The target was a DUF6970 domain-containing protein from Chitinophagaceae, and the sequence here may be just one domain of it. The site lay mostly on loops, with a small contribution from strands, and mixed aromatic side chains with charged ones.

Target sequence: MAQTCGKKAQNSLPSCVQDRIEAIKKEPRWNPPATVTEYRYEGRTVYLFSSPCCDQYNELWDSDCKYICAPTGGYTGKGDQKCADFEEKAELVKVVWKDERE

Starting design, a 91-residue minibinder: QFTQSIYASTEEDDDGIVEIFIEFEEKDNKAYVLIIYEDKNGNYEPVQAKAEVEKLSDKEYLIKFKSRDKDYEAYVEFDGKELKLLKFEKV

Modelled complex:
Amino acid sequence: MAQTCGKKAQNSLPSCVQDRIEAIKKEPRWNPPATVTEYRYEGRTVYLFSSPCCDQYNELWDSDCKYICAPTGGYTGKGDQKCADFEEKAELVKVVWKDERE
Amino acid sequence: QFTQSIYASTEEDDDGIVEIFIEFEEKDNKAYVLIIYEDKNGNYEPVQAKAEVEKLSDKEYLIKFKSRDKDYEAYVEFDGKELKLLKFEKV
Repeated sequence: MAQTCGKKAQNSLPSCVQDRIEAIKKEPRWNPPATVTEYRYEGRTVYLFSSPCCDQYNELWDSDCKYICAPTGGYTGKGDQKCADFEEKAELVKVVWKDERE
Repeated sequence: QFTQSIYASTEEDDDGIVEIFIEFEEKDNKAYVLIIYEDKNGNYEPVQAKAEVEKLSDKEYLIKFKSRDKDYEAYVEFDGKELKLLKFEKV
């Protein structure tokens, strides 16, 4: 059993993910609430960030804090089309953070 | 519902923009832009912008947006199937 349950999940995240979460918390709560989701993609751990509204791009960042692409979101829902195989090949691991304010 | 990405430079090279990706919605006369900066360490930083669209002719449009407190204009041609970038410049 993983010992990460209930103790330091956010401290195990890359610094850029933690910083982005803190920046979101300084804004009014989004509707729908913000999420950060962990995937395995192309042999590595990546993080997908939701956006404040439906036509905005959802950004994908790696565990070394490098921006990769916007695989989803945008007006068409197809993102920036640089990671077109993301929805087919990325393996969902877990939602690592969800904004639960209010 | 058409997209175009380019590798961009402005006349002021210190802006750091290396790419813009434009989604154009003809029927609503709207555009959405994803701007990619490269920082001094070679890392990419995205900025998202909602753009204003001005129709200039039967096929030519001006897309205006703001990123990091600077104003940009993209002139595009849309023939009903493809969106092509004609010019990109800082205002």

All the structures were predicted, and every change in binding came from a computational assessment of those structures, with nothing measured.

The binder met the target mainly through its second, third and fourth strands. These faced target Tyr57, Tyr75 and Asp80, a patch formed by Glu59, Trp61 and Tyr67, and the charged side chains of Asp55 and Lys82. Each mutant was made from, and compared with, the best design at that point, which I'll call the parent.

The P46V mutant was predicted to bind much less tightly than the parent. Binder Pro46, in the fourth strand, had rested against target Glu59, Trp61 and Tyr67, and with valine there the complex could not be modelled reliably. Proline rings often sit well against aromatic faces, so a branched side chain may have spoiled that fit or altered the local backbone.

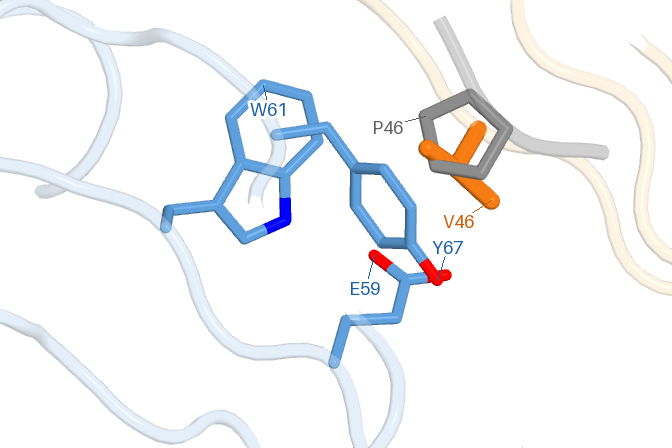
P46V beside target Glu59, Trp61 and Tyr67, with the old side chain in gray, the new one in orange and target residues in blue. Only one of the repeated predictions is pictured each time, with dashes for its possible hydrogen bonds; some don't hold up in repeat predictions, and the text doesn't count them.

For Q1P+L34F, predicted binding was far lower. Binder Gln1 had only grazed target Tyr75, whereas Leu34, in the third strand, lay against target Tyr57 and Asp80. The mutant had no dependable placement on the target. I would suspect crowding by the larger phenylalanine, but the two swaps were not separated.

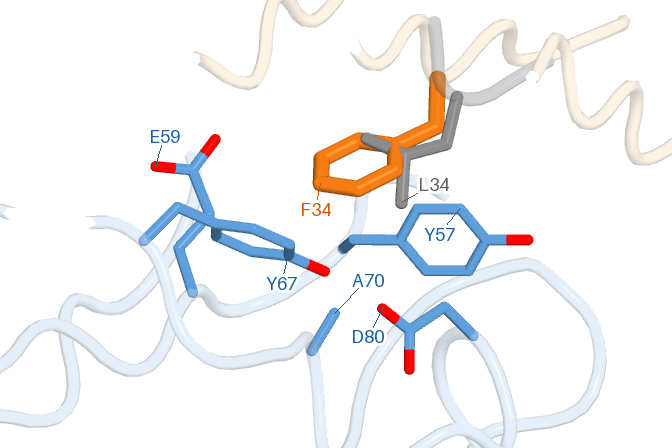
L34F with target Tyr57, Glu59, Tyr67, Ala70 and Asp80.

The computed binding change for L34F+I36M was a large decrease. Both swaps were in the binder's third strand, where Ile36 had touched target Tyr67, and again no convincing complex emerged. Two losses sharing Phe34 strengthened the suspicion that a ring was too bulky there, although the methionine could have contributed.

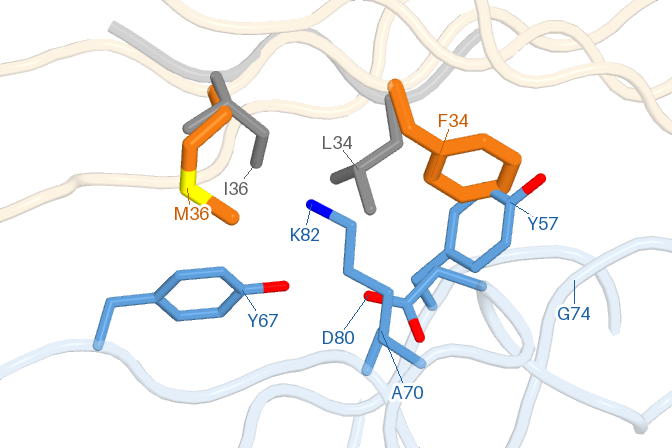
L34F+I36M laid onto the parent's pose, near target Tyr57, Tyr67 and Asp80.

N43D+P46V, within the binder's fourth strand, strongly disfavored binding in the prediction. Binder Asn43 had hydrogen-bonded to target Lys66. Aspartate could in principle pair with that lysine, but the structure was too uncertain to tell. Since P46V alone had already caused a large loss, all this showed about N43D was that it offered no rescue.

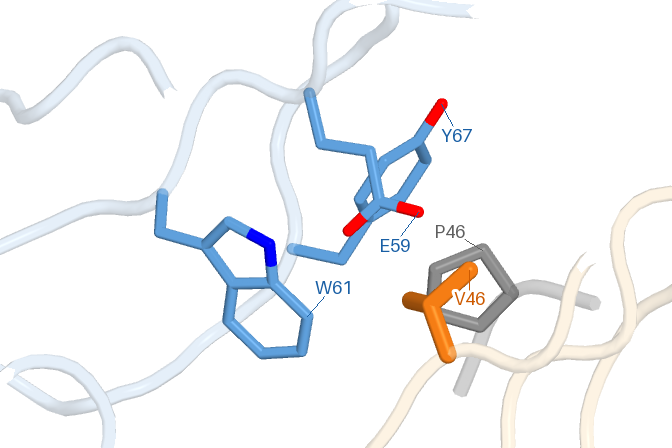
The P46V swap of this pair, with target Glu59, Trp61 and Tyr67.

The complex with the E23V mutant was modelled as far weaker than the parent's. Binder Glu23, in the second strand, had hydrogen-bonded to target Tyr57 and Thr76 and to the backbone of Tyr75 and Thr76, while lying against both tyrosines. A valine side chain can make none of those bonds, which probably explains why no clear binding arrangement was found.

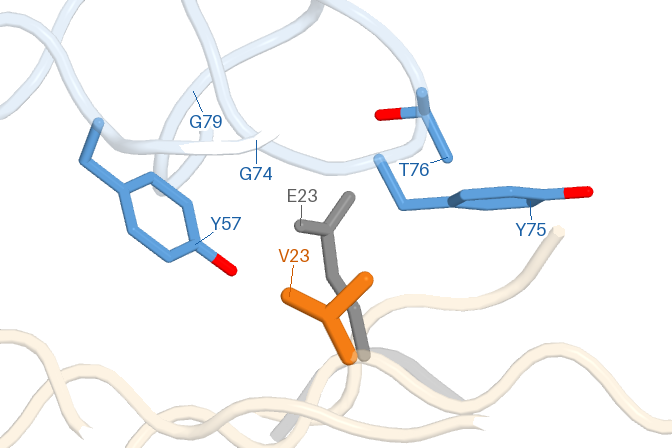
E23V laid onto the parent's pose, near target Tyr57, Tyr75 and Thr76.

For E23Q+E25V, binding was expected to be much lower. Glutamine kept the size of binder Glu23 but removed its charge, and valine removed the group with which binder Glu25 had hydrogen-bonded to target Tyr75. The target loop may prefer a carboxylate at position 23, but with two swaps and no trustworthy structure, that remained a guess.

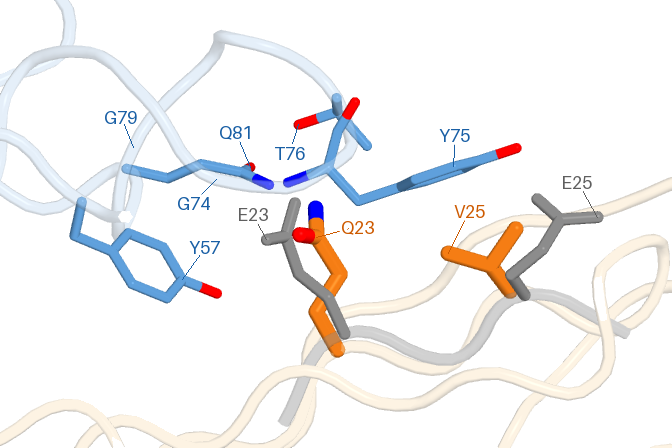
E23Q+E25V laid onto the parent's pose, with target Tyr57, Gly74, Tyr75 and Thr76.

Q1R gave a decrease in predicted binding. The glancing contact between binder Gln1 and target Tyr75 disappeared, and the arginine found no lasting partner. Binder Glu23 also lost its hydrogen bond to the backbone of target Thr76, so the cost may have been indirect.

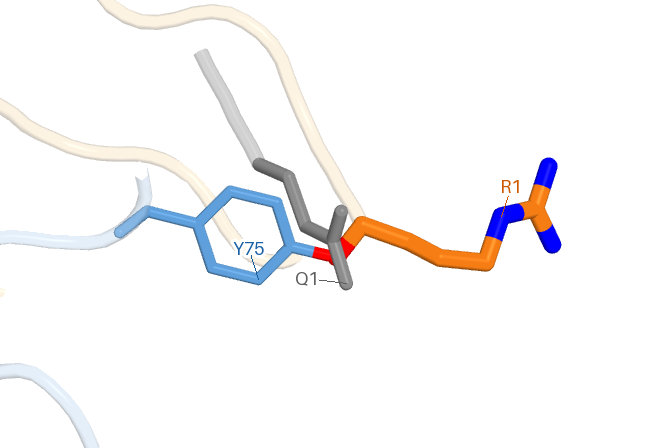
Q1R near target Tyr75, with the parent laid onto the mutant's pose.

I36L, in the binder's third strand, strongly favored binding in the model, and this mutant became the parent. Leucine lay against target Tyr67 just as isoleucine had, while binder Tyr32 gained contacts with target Gln56 and Tyr57. Moving the side chain's branch one carbon outward preserved its size and hydrophobicity, and may have let the strand settle more closely onto the target.

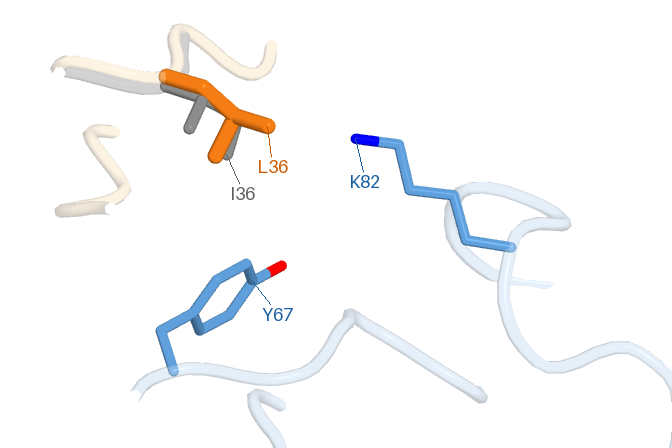
I36L with target Tyr67 and Lys82.

The Q48N mutant was predicted to bind less tightly than this new parent. Like glutamine, binder Asn48 touched target Tyr57 and hydrogen-bonded to its backbone, and it also met target Gln56. Some contacts appeared elsewhere, but binder Tyr32 lost target Gln56 and binder Leu34 lost target Asp80. Perhaps the shorter side chain kept its bond at the expense of nearby packing, though these mixed changes gave no clear explanation.

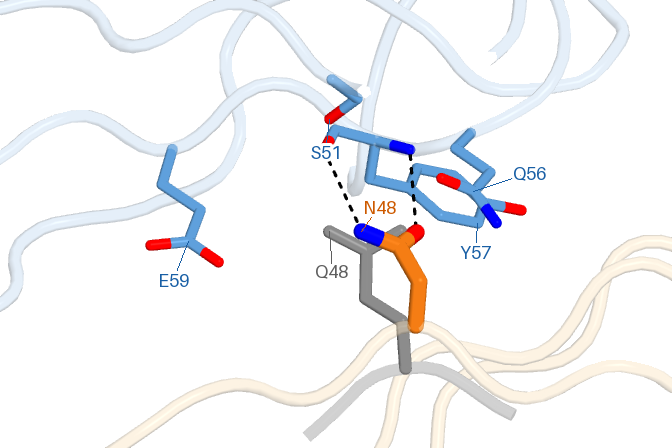
Q48N with target Ser51, Gln56, Tyr57 and Glu59.

For E19L+K30Q, computed binding was far lower. Binder Glu19 had formed a salt bridge with target Lys82, and binder Lys30 had leaned on target Tyr75. The mutant could not be placed with confidence. Leucine cannot form that salt bridge, which made it a plausible cause, but K30Q could have shared the blame.

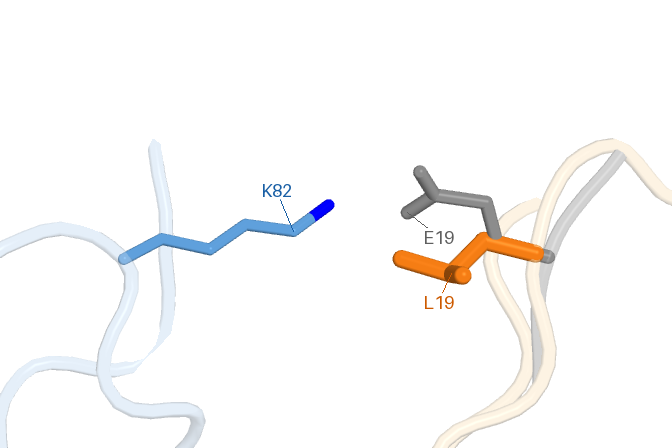
E19L laid onto the parent's pose, beside target Lys82.

The modelled change for F21N was a steep drop in binding. Binder Phe21, in the second strand, had pressed against target Tyr57 and Asp80. Asparagine made a hydrogen bond to Tyr57 instead, and binder Leu34 also lost touch with Asp80. The new polar bond was apparently a poor trade for the broad surface of a ring.

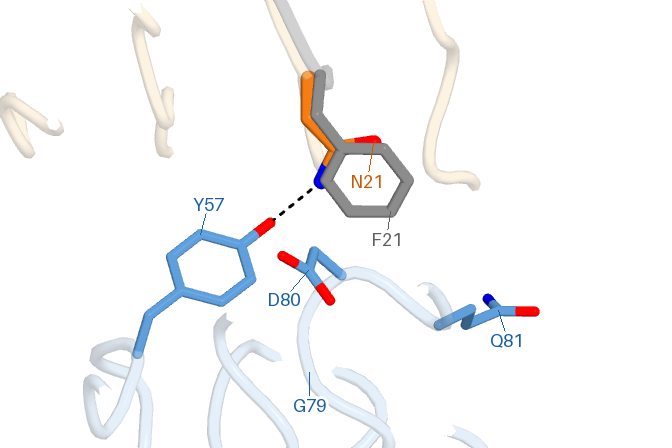
F21N with target Tyr57, Gly79, Asp80 and Gln81.

F21V+A31H, within the binding region, was predicted to disfavor binding heavily. Binder Val21 reached target Asp80 but not Tyr57, and His31 lost alanine's faint contact with target Tyr75. The binder shifted, and its Glu23 and Tyr32 both came away from Tyr57. That fit a need for a large side chain at position 21, although the histidine's part was unknown.

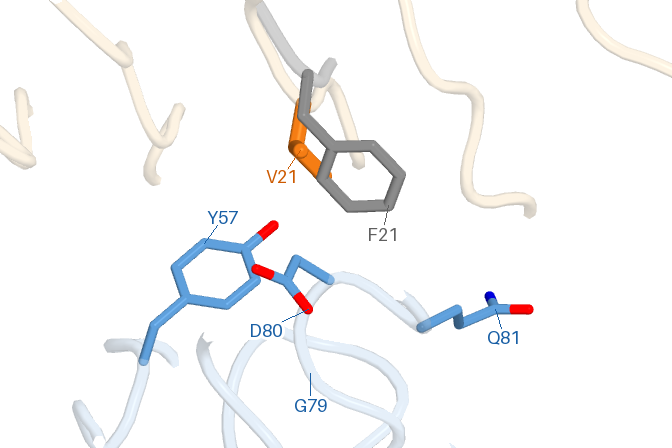
F21V with target Tyr57, Gly79, Asp80 and Gln81.

The E25P mutant was expected to bind about as tightly as the parent, and was not carried forward. Proline gave up binder Glu25's contact with target Tyr75. Binder Tyr32 traded target Tyr57 and Tyr75 for Asp55, while binder Glu23 picked up target Thr76. These changes may have balanced out, suggesting that Glu25 was dispensable in this parent.

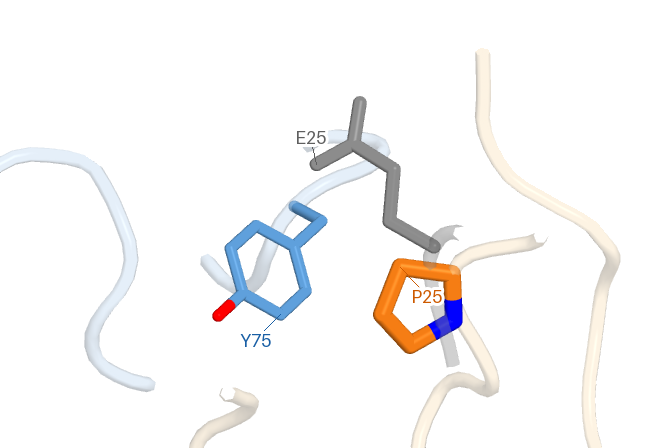
E25P beside target Tyr75.

For E19Y, predicted binding was much lower. This time binder Glu19 was changed alone, and no reliable complex resulted. Tyrosine is bulkier and offers target Lys82 no negative charge. Both mutants that removed this glutamate had fared badly, which pointed to the salt bridge as an important anchor.

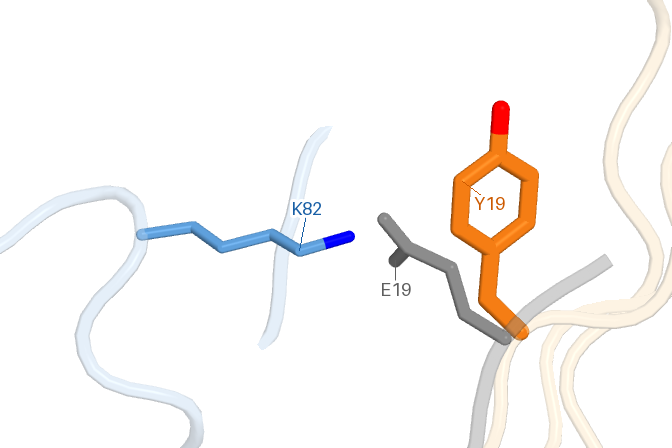
E19Y laid onto the parent's pose, beside target Lys82.

T3I+K30R gave an increase in computed binding, and both swaps joined I36L in the parent. Binder Ile3, in a loop, touched target Tyr75 and Thr76 as threonine had. Binder Arg30 stayed against Tyr75 and added a salt bridge to target Asp55. Arginine's broad charged tip suits an acid next to an aromatic ring, and isoleucine offers more nonpolar surface, so either or both could have helped.

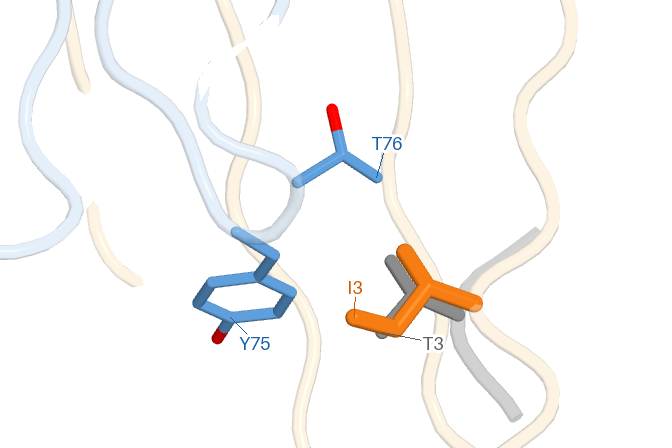
T3I with target Tyr75 and Thr76.

V76I+F88L, in the binder's seventh and eighth strands, had a roughly neutral influence on predicted binding, so the parent stayed. Neither position had a persistent target contact before or after, and conservative hydrophobic swaps there presumably left the binding face undisturbed.

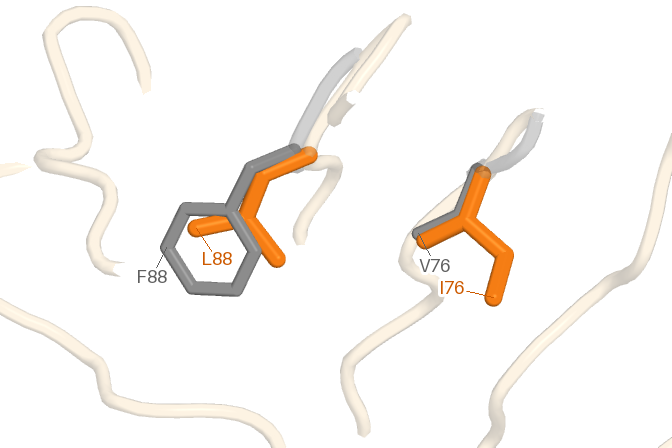
V76I+F88L, with no target residue close enough to be drawn.

The complex with the E45R mutant was predicted to be far weaker than the parent's. Binder Glu45 had no stable partner on the target, whereas arginine lay against target Trp61 and hydrogen-bonded to the backbone of Cys65. Binder Glu23 also gained a bond to target Thr76, but the salt bridge from binder Arg30 to target Asp55 was lost. That loss may have mattered, though the contacts hardly explained so large a drop.

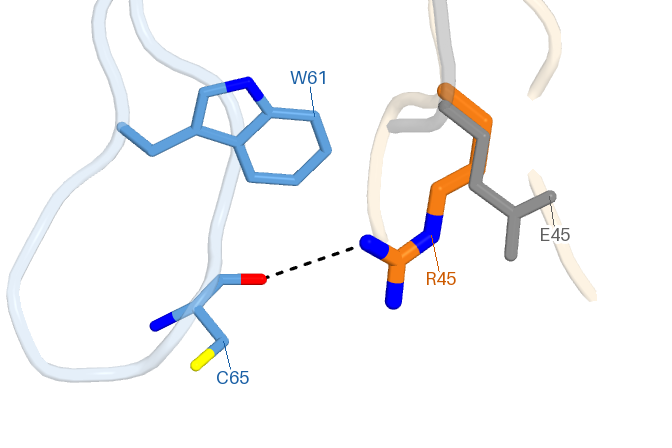
E45R with target Trp61 and Cys65.

For Q48K, modelled binding was far lower. Binder Gln48 had touched target Tyr57 and hydrogen-bonded to its backbone and to target Glu59. Lysine might look like a natural partner for that glutamate, yet the mutant found no well-defined position on the target. Together with Q48N, this suggested that both the amide and its reach mattered.

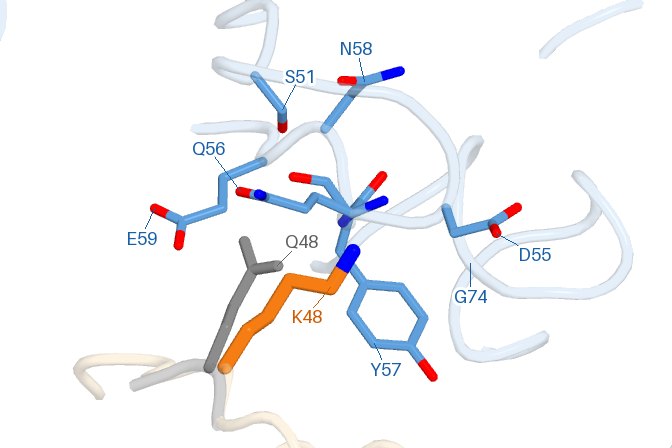
Q48K laid onto the parent's pose, near target Gln56, Tyr57 and Glu59.

The best design overall was T3I+K30R+I36L, which had a confidently modelled interface and was predicted to bind far better than the starting design.

Final sequence: QFIQSIYASTEEDDDGIVEIFIEFEEKDNRAYVLILYEDKNGNYEPVQAKAEVEKLSDKEYLIKFKSRDKDYEAYVEFDGKELKLLKFEKV

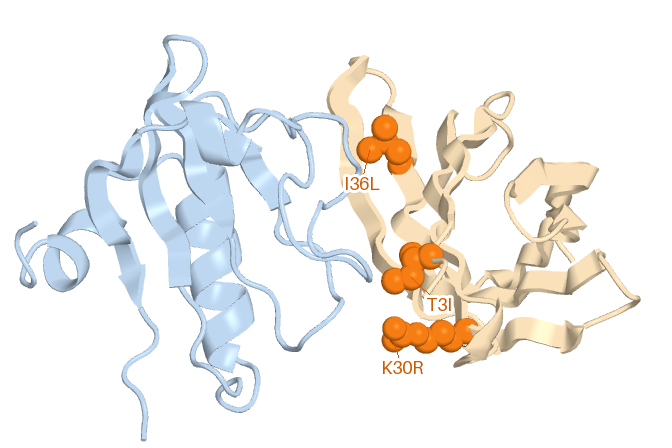
The whole final complex, with the target in pale blue, the binder in pale orange and the side chains of T3I+K30R+I36L as orange spheres.

For this target, the predictions favored a binder that surrounded target Tyr57 with both packing and hydrogen bonds. On the binder, that meant an aromatic ring at Phe21, a glutamate at 23 reaching Tyr57 and the Tyr75 backbone, and a glutamine at 48 reaching the Tyr57 backbone. Binder Tyr32 and Leu34 completed the cluster, though neither was tested alone. Against target Tyr67, the preferred binder residues were leucine at 36 and proline at 46, which also met target Trp61.

Around that core, the predictions favored complementary charges, with binder Glu19 facing target Lys82 and binder Arg30 facing target Asp55, although the arginine was only tested together with Ile3. They argued against shrinking Phe21, removing the acid at 19 or 23, replacing Pro46 with valine, shortening Gln48, or putting a positive residue at 1, 45 or 48. A bulky ring at 34 was probably unwelcome too. Binder positions 25, 76 and 88 tolerated some change, but with no predicted gain.